# Substitutions in a nanobody against a Nocardia SRPBCC family protein

The target is an SRPBCC family protein from Nocardia, possibly one domain of it.

Target sequence: MIENIHERTISAPAAQVGELIDKVAVPGNSLWPSPAWPPLELDGPLAAGAAGGHGSVPYTCTAYRPGEFVEFTFAPGFMLDGTHVFEVIDKGAVSSLRHVIRAETRGLSGLLGWHLAVRPLHDALLEELLDNAETAVGTPPEPYRRPVRAQFLYWVSLRLGLD

Starting nanobody, numbered sequentially along the chain: EVQLVESGGGLVQPGGSLTLSCAASGFTFSKYVMAWYRQAPGKKRELVAGVTLVGNTNYMDSVKGRFTISRDNAKNSVYLQMNSLRAEDTAVYYCAAIKALRTGDPDIYWGQGTLVTVSS

Computed backbone of the complex, before any changes:
Amino acid sequence: MIENIHERTISAPAAQVGELIDKVAVPGNSLWPSPAWPPLELDGPLAAGAAGGHGSVPYTCTAYRPGEFVEFTFAPGFMLDGTHVFEVIDKGAVSSLRHVIRAETRGLSGLLGWHLAVRPLHDALLEELLDNAETAVGTPPEPYRRPVRAQFLYWVSLRLGLD
Amino acid sequence: EVQLVESGGGLVQPGGSLTLSCAASGFTFSKYVMAWYRQAPGKKRELVAGVTLVGNTNYMDSVKGRFTISRDNAKNSVYLQMNSLRAEDTAVYYCAAIKALRTGDPDIYWGQGTLVTVSS
């Protein structure tokens, strides 16, 4: 079982941050870090049953509470068997935006693929997403700096056209 | 030393108005979310209104349309204009300065509070 958590306190009320996650799959949204990363695309509006993913990572929305919570379940046969979740946590005049992966890896190749390639790229994507959340509410942070390994893997993925 | 000094509380009749003020010192005021909280006897402290670094405001439902929060970064001050006051608005009102941290709970600094009593 892997559990990967990214969280940031955002200097805005939960309702404002909730609007960002509601639009995460809308082209041109301010949260998902495009065009540097493949966009999150779904076959319909964000709702339970909407299927899609980003890049070569396929999933379906399996629960949605507008402004609060989005759960995606990885497609059958993907190297991760489980979910990833966006959650807005109300902390009064400020809020927290959290993303959590809870999944099993498929075999040894899934375990190695996660630790060697997928996790470094995922960590970079999510920290950049959280920077975008802070920027969207008018409080841009010091930008996340990718570790050298994550930058190298990113460059390789672009050159190989990995989907 | 961080200081938040509230003023403007008092006794007022239902339907009346008050303006609360909070003067801040000891920190970079423009980098904090400012808020008013209130606590009635026997109740938990609750958020009344907040104003972000960029001037976006939020209000609890029961005060929306009656209360207005504002900030003046040049005077290091935050204000709460309270109109159409009701008996249920009776509470000690606290100024709060909130700095979001990259992770974990935000840092919150509190004033000592100012009493507002709404009674005929």
């Amino acid at each position: 079982m892997i559990e990967n958590i990214h969280e940031r306190t955002i200097s805005a009320p939960a309702a404002q941050v909730g609007e960002l996650i509601d639009k995460v799959a809308v082209p041109g949204n301010s949260l998902w870090p495009s065009p540097a990363w493949p966009p999150l695309e779904l076959d319909g509006p964000l709702a339970a049953g909407a299927a899609g993913g980003h890049g070569s990572v396929p999933y379906t929305c399996t629960a949605y509470r507008p402004g609060e919570f989005v759960e995606f379940t990885f497609a059958p046969g993907f190297m991760l068997d489980g979910t990833h979740v966006f959650e807005v946590i109300d902390k009064g005049a400020v809020s927290s935006l959290r993303h959590v992966i809870r999944a099993e890896t498929r075999g040894l190749s899934g375990l190695l693929g996660w630790h060697l390639a997928v996790r470094p790229l995922h960590d970079a994507l999510l920290e950049e997403l959280l920077d975008n959340a802070e920027t969207a509410v008018g409080t841009p942070p010091e930008p996340y700096r990718r570790p050298v390994r994550a930058q190298f893997l990113y460059w390789v993925s672009l050159r190989l056209g990995l989907d | 030393e961080v200081q938040l000094v509230e003023s403007g509380g008092g006794l007022v009749q239902p339907g009346g108005s008050l303006t609360l003020s909070c003067a801040a010192s000891g920190f970079t005021f423009s980098k904090y979310v400012m808020a008013w909280y209130r606590q009635a006897p026997g109740k938990k402290r609750e958020l009344v209104a907040g104003v972000t670094l960029v001037g976006n405001t939020n209000y609890m439902d029961s005060v929306k349309g009656r209360f207005t929060i504002s900030r003046d970064n040049a005077k290091n001050s935050v204000y709460l204009q309270m109109n159409s006051l009701r008996a249920e608005d009776t509470a000690v009102y606290y100024c709060a300065a909130i700095k979001a941290l990259r992770t974990g709970d935000p840092d919150i600094y509190w004033g000592q509070g100012t009493l507002v009593t709404v009674s005929s």

All structures and outcomes here are computed predictions rather than measurements.

## Leucine 53 to aspartate, arginine 102 to tyrosine

Binder Leu53, in CDR2, rests against target Thr139. In CDR3, Arg102 contacts target Arg8 and Thr9 and forms a salt bridge with Asp131.

This variant shows greatly reduced predicted binding, so the starting design stays. No reliable pose emerges. Losing the salt bridge or charging a nonpolar contact could each be responsible.

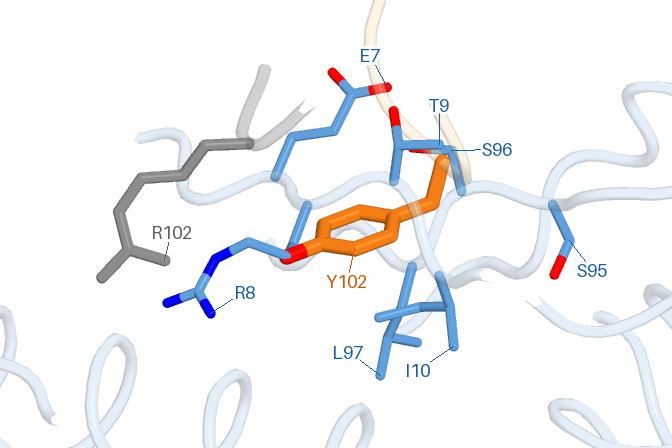
Arginine 102 to tyrosine, overlaid on the earlier pose near target Arg8 and Thr9, with the old side chain gray, the new orange and target residues blue. These views use one predicted model apiece and draw its polar contacts as dashes; the text goes by what most predictions agree on, which may be fewer bonds.

## Alanine 35 to valine, isoleucine 98 to leucine

Binder Ala35 grazes target Ala93, and Ile98 sits against target Val94.

Predicted association is strongly disfavored relative to the starting design, which is kept. The binder cannot be placed with confidence, perhaps because added bulk or altered branching crowds this target loop.

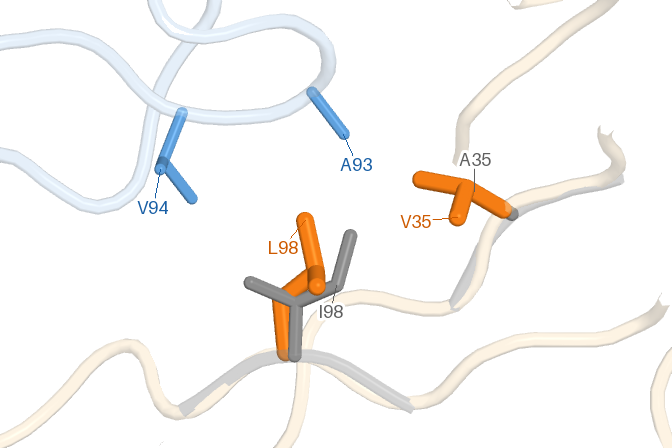
Isoleucine 98 to leucine and alanine 35 to valine, overlaid on the earlier pose by target Ala93 and Val94.

## Threonine 103 to aspartate, proline 106 to tyrosine

In CDR3, Thr103 brushes target Glu7 and Thr9, while Pro106 meets target Val94.

The modelled complex is likely tighter, making this the best design so far. Tyr106 reaches target Lys91 as well as Val94, while Asp103 stays peripheral. Binder Asp105 trades its salt bridge with Lys91 for a backbone hydrogen bond to Thr9. An aromatic ring plausibly suits lysine's long hydrocarbon stem, though neither substitution is tested alone.

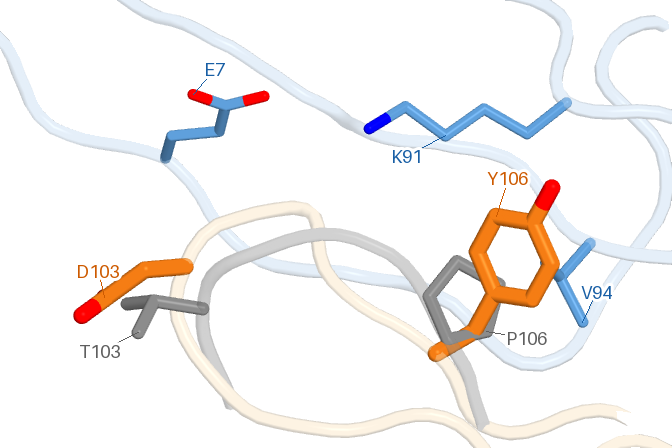
Proline 106 to tyrosine and threonine 103 to aspartate, with target Glu7, Lys91 and Val94.

## Threonine 52 to leucine, alanine 100 to leucine

Binder Thr52 skims target Ser11, Ala12 and Pro13, and Ala100 lies against target Thr9.

Calculations indicate that this pair strongly disfavors complex formation, and it is dropped. There is no dependable pose, but either site may lack room for leucine.

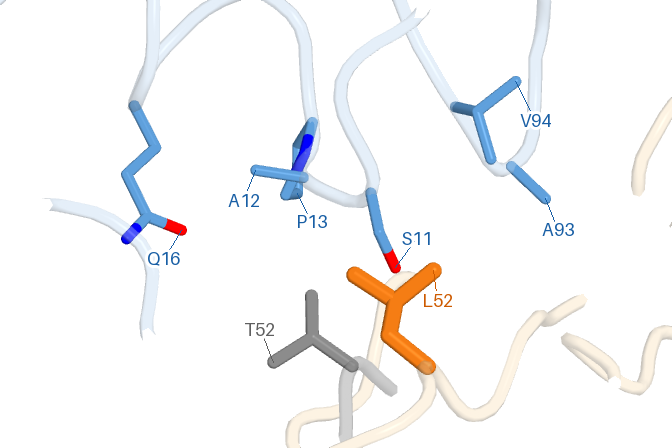
Threonine 52 to leucine, beside target Ser11, Ala12 and Pro13.

## Leucine 53 to serine, aspartate 105 to histidine

Binder Leu53 touches target Thr139, and the Asp105 backbone bonds to target Thr9.

These substitutions are expected to weaken binding greatly and are discarded. The pose is uncertain. Serine may offer Thr139 too little nonpolar surface, although histidine could also contribute.

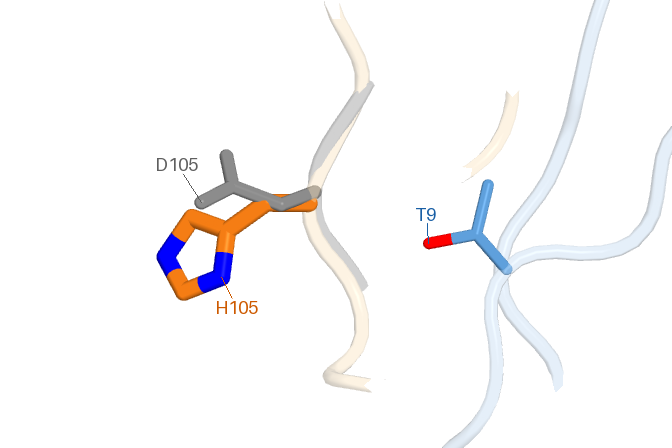
Aspartate 105 to histidine, beside target Thr9.

## Valine 54 to methionine, aspartate 105 to glutamine

In CDR2, Val54 covers target Gly138, while binder Asp105 bonds to target Thr9.

Predicted binding comes out weaker than for the best design so far, which stands. Both contacts survive, so the contacts do not explain the loss.

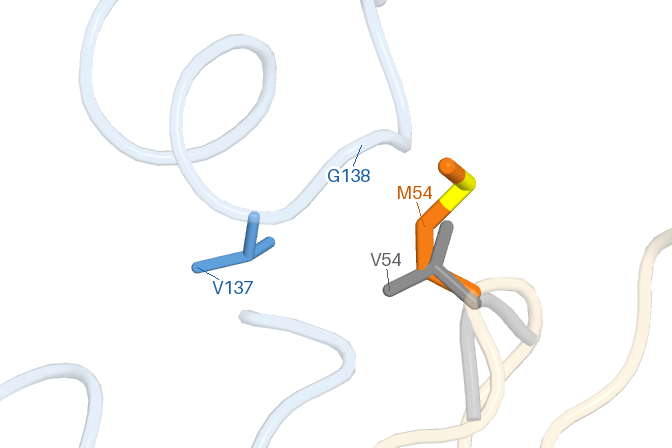
Valine 54 to methionine, near target Val137 and Gly138.

## Asparagine 58 to arginine, leucine 101 to arginine, aspartate 103 to leucine, aspartate 105 to tryptophan

Binder Asn58 leans on target Pro13. The Leu101 and Asp105 backbones bond to target Thr9, which Asp103 only brushes.

The variant shows sharply reduced predicted binding and is set aside. No trustworthy pose is found. Adding two positive charges and removing two negative ones may be unfavorable near target Arg8 and Lys91.

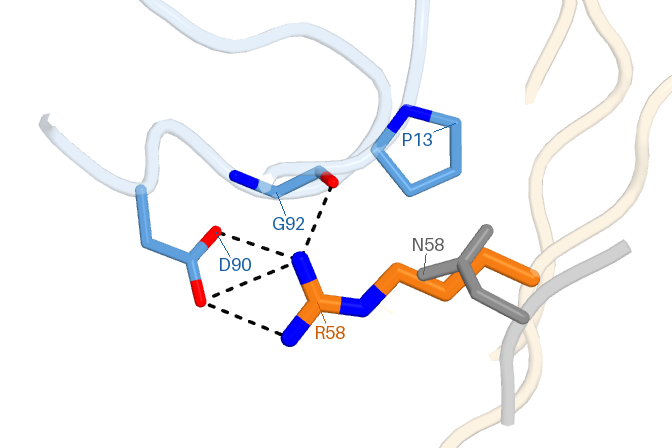
Asparagine 58 to arginine, with target Pro13, Asp90 and Gly92.

## Isoleucine 98 to valine, glycine 104 to alanine, tyrosine 106 to phenylalanine, aspartate 107 to tyrosine

Within CDR3, Ile98 meets target Val94, and Tyr106 meets target Lys91 and Val94. The Gly104 backbone bonds to target Thr9 and Lys91, while Asp107 makes no lasting contact.

Predicted association is favored over the best design so far, and all four substitutions carry forward. Val98 and Phe106 preserve the packing. Ala104 keeps only the Thr9 bond but now touches target Glu7 and Arg8, and binder Arg102 gains a hydrogen bond to the target Glu142 backbone. Alanine's methyl group may fill a small gap, though its contribution is not isolated.

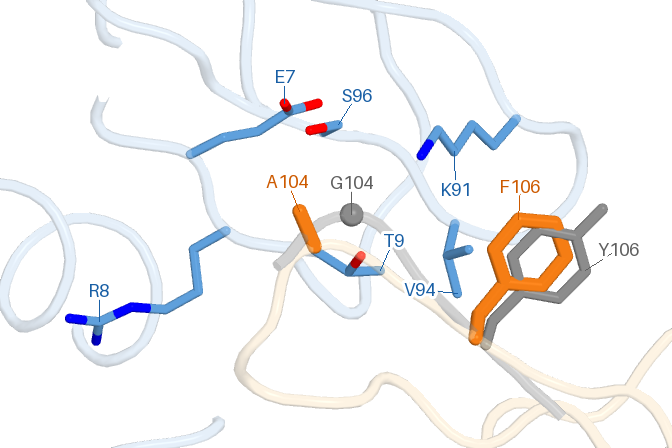
Glycine 104 to alanine and tyrosine 106 to phenylalanine, with target Glu7, Arg8, Thr9, Lys91 and Val94.

## Lysine 31 to asparagine, isoleucine 108 to threonine

Neither Lys31 in CDR1 nor Ile108 in CDR3 consistently touches the target.

The modelled complex is likely tighter, and both substitutions are kept. Neither new residue makes steady contact, so any benefit is presumably indirect. Framework Tyr37 gains a hydrogen bond to the target Ala93 backbone, while binder Asn56 loses one to target Gln16.

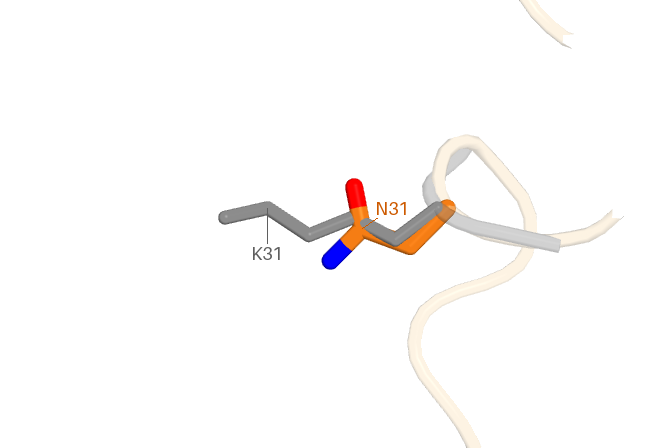
Lysine 31 to asparagine, with no target residue near enough to draw.

## Asparagine 56 to serine, valine 98 to isoleucine

Binder Asn56 grazes target Gln16, and Val98 nestles against target Ala93 and Val94.

Calculations indicate that the pair disfavors complex formation, so it is dropped. Ser56 still grazes Gln16, but Ile98 packs against Val94 alone and the Tyr37 bond disappears. The smaller valine may let this target loop settle closer.

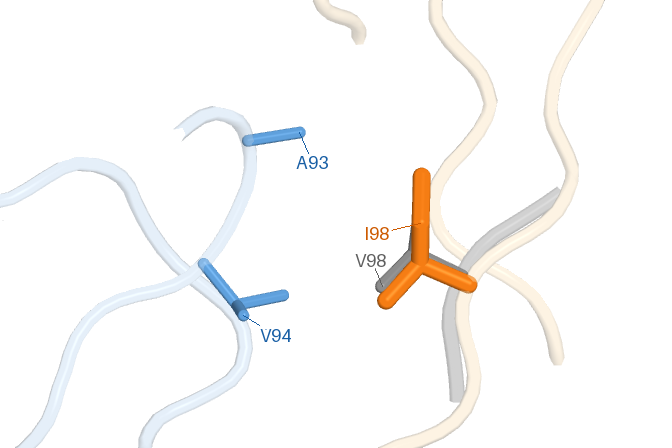
Valine 98 to isoleucine, beside target Ala93 and Val94.

## Alanine 35 to aspartate, phenylalanine 106 to valine

Binder Ala35 lightly touches target Ala93, and Phe106 spans target Lys91 and Val94.

These substitutions are expected to weaken binding severely and are not kept. Without a reliable pose, a buried charge and a lost ring are both plausible causes.

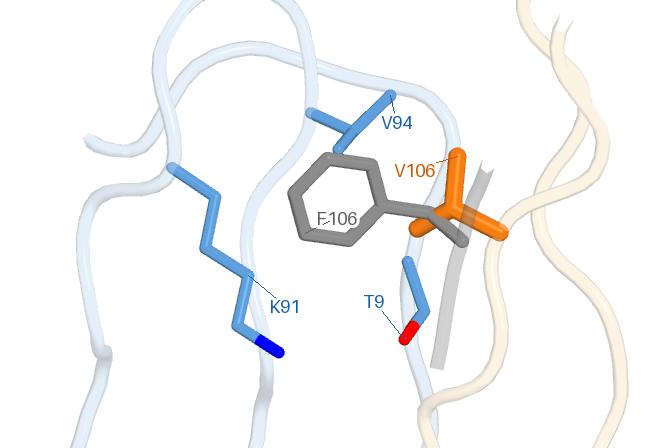
Phenylalanine 106 to valine, with target Thr9, Lys91 and Val94.

## Valine 33 to tryptophan, asparagine 58 to isoleucine

In CDR1, Val33 fits among target Ser11, Ala93 and Val94. Binder Asn58 contacts target Pro13.

Computed binding comes out far weaker, leaving the best design so far unchanged. No convincing pose appears, possibly because tryptophan overfills the valine's space.

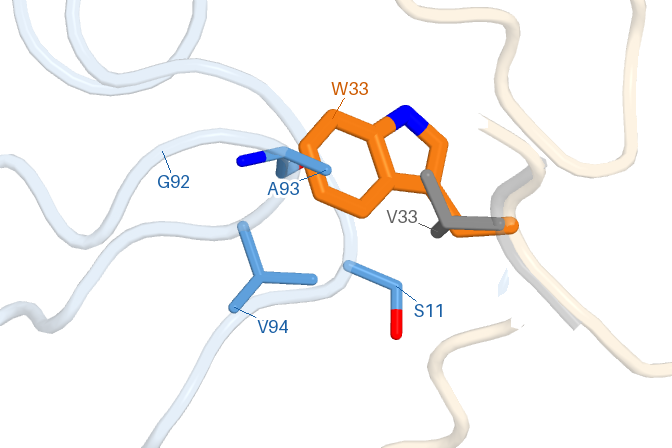
Valine 33 to tryptophan, overlaid on the earlier pose by target Ser11, Ala93 and Val94.

## Alanine 104 to proline, phenylalanine 106 to tyrosine

Binder Ala104 touches target Glu7 and bonds to Thr9, while Phe106 covers target Lys91 and Val94.

This variant shows much poorer predicted binding and is discarded. The binder shifts: Pro104 grazes target Ala36, Tyr106 meets target Pro143, and framework Tyr37 and Leu47 lose target Ala93. Since tyrosine was accommodated earlier, the likelier cause is proline, which restricts the backbone and lacks an amide hydrogen.

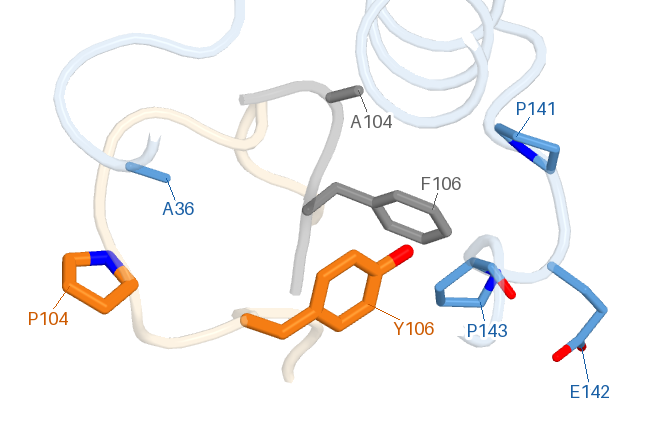
Alanine 104 to proline and phenylalanine 106 to tyrosine, with the old binder overlaid on the new pose near target Ala36 and Pro143.

## Leucine 53 to phenylalanine, aspartate 105 to leucine

Binder Leu53 contacts target Thr139, and Asp105 bonds to target Thr9.

Predicted association is strongly disfavored, and neither substitution is retained. Phe53 adds contact with target Ser11, and Leu105 keeps the backbone bond. The Asn56 bond to target Gln16 and Ala104 packing against target Arg8 return, but the Tyr37 bond is lost. These changes do not readily explain so large a drop.

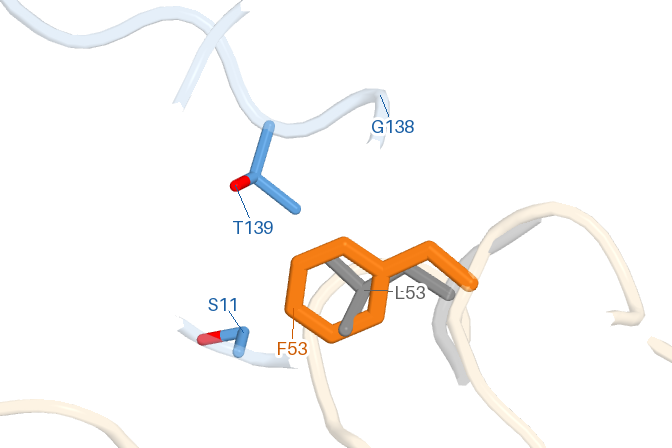
Leucine 53 to phenylalanine, with target Ser11, Gly138 and Thr139.

## Valine 33 to alanine, leucine 53 to proline, valine 98 to alanine, aspartate 103 to asparagine

Both binder valines press against target Ala93 and Val94, and Leu53 against target Thr139. Asp103 has no steady partner.

The modelled complex is likely much looser, so the variant is dropped. Its pose is unresolved, but trimming three nonpolar side chains probably removes useful packing.

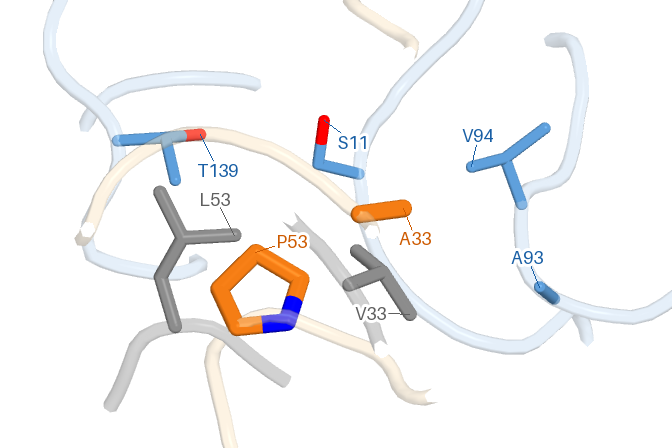
Valine 33 to alanine and leucine 53 to proline, with target Ser11, Ala93, Val94 and Thr139.

## Valine 33 to proline, leucine 53 to valine, aspartate 105 to isoleucine, phenylalanine 106 to isoleucine

Binder Val33 and Phe106 share target Val94, Leu53 meets target Thr139, and Asp105 bonds to target Thr9.

Calculations indicate that this set strongly disfavors complex formation, and it is rejected. No credible pose remains, perhaps because several packing sites are disturbed at once.

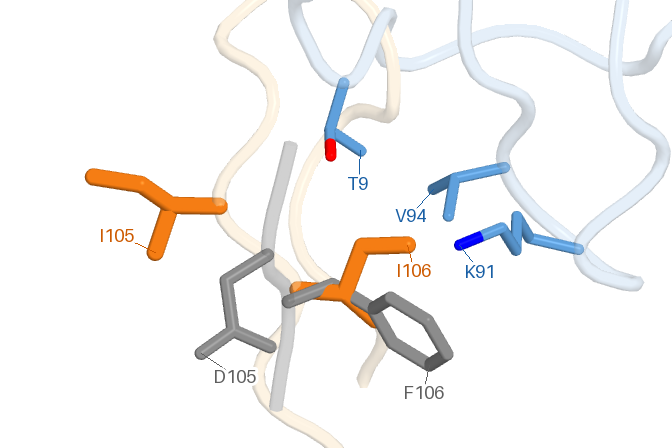
Phenylalanine 106 and aspartate 105, each to isoleucine, overlaid on the earlier pose by target Thr9, Lys91 and Val94.

## Asparagine 31 to arginine, asparagine 56 to serine, leucine 101 to serine, phenylalanine 106 to tyrosine

Binder Asn31 lacks steady contact, while Asn56 and Leu101 skim target Gln16 and Thr9, respectively. Phe106 rests on target Lys91 and Val94.

The substitutions are expected to weaken binding greatly and are not adopted. Tyr106 adds packing against Thr9, and binder Arg102 gains a salt bridge with target Glu127, so the contacts leave the loss unexplained.

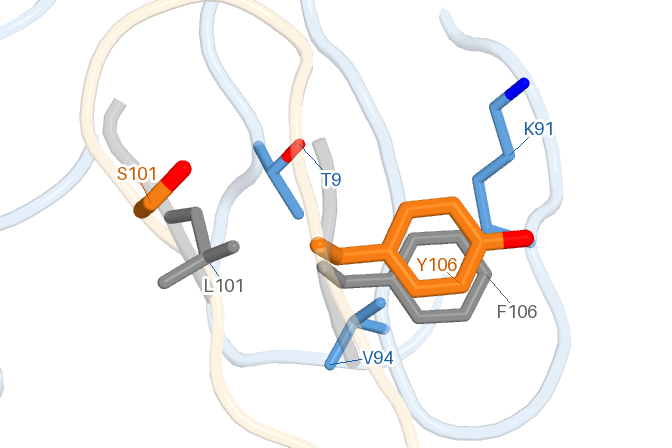
Phenylalanine 106 to tyrosine and leucine 101 to serine, with target Thr9, Lys91 and Val94.

## Aspartate 103 to threonine, alanine 104 to glycine

Both substitutions restore starting residues. Binder Asp103 has no lasting contact, whereas Ala104 touches target Glu7 and bonds to Thr9.

Predicted binding comes out weaker than for the best design so far, which is retained. Thr103 makes no steady contact, and Gly104 keeps the bond but loses Glu7, consistent with a useful role for alanine's methyl group.

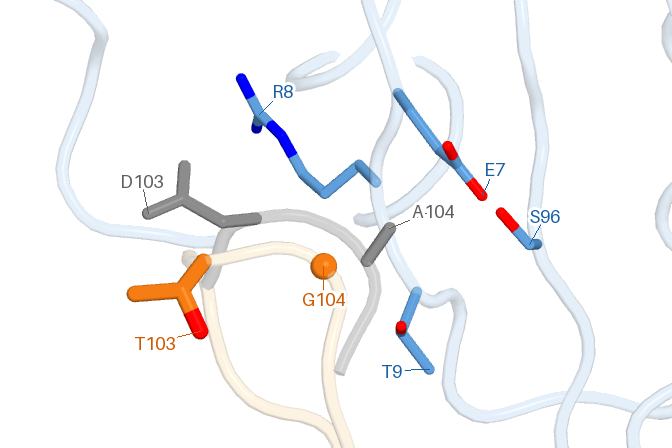
Alanine 104 to glycine and aspartate 103 to threonine, with target Glu7, Arg8 and Thr9.

## What the predictions favor

The best design overall is: EVQLVESGGGLVQPGGSLTLSCAASGFTFSNYVMAWYRQAPGKKRELVAGVTLVGNTNYMDSVKGRFTISRDNAKNSVYLQMNSLRAEDTAVYYCAAVKALRDADFYTYWGQGTLVTVSS

It is predicted to bind far better than the start and carries Asn31, Val98, Asp103, Ala104, Phe106, Tyr107 and Thr108.

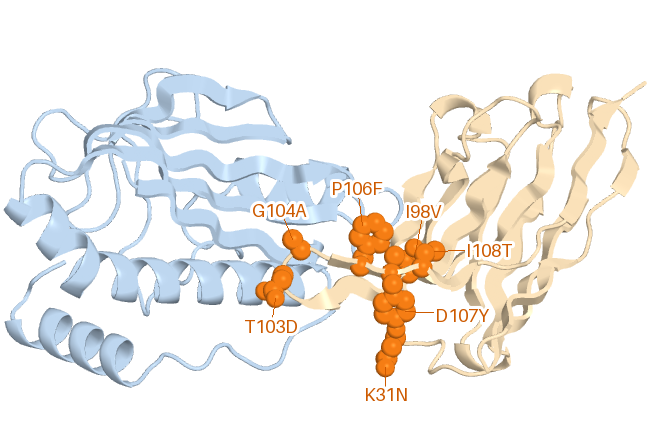
The final complex, with the target pale blue, the binder pale orange and substituted side chains as orange spheres.

Because substitutions always came in groups, preferences at single positions are inferences. Around the target loop from Lys91 to Val94, the predictions favor compact nonpolar binder residues at 33, 35 and 98 and an aromatic ring at 106, preferably phenylalanine, supported by framework Tyr37 and Leu47.

Along the target strand from Glu7 to Thr9, they favor binder alanines at 100 and 104, with backbone hydrogen bonds from Ala104 and Asp105. In CDR2, they favor keeping Thr52, Leu53, Val54 and Asn58 against target Ala12, Thr139, Gly138 and Pro13, respectively.

They argue against bulk at the small packing sites, proline at 104, an aliphatic residue at 106, and replacing Leu53 or Asp105.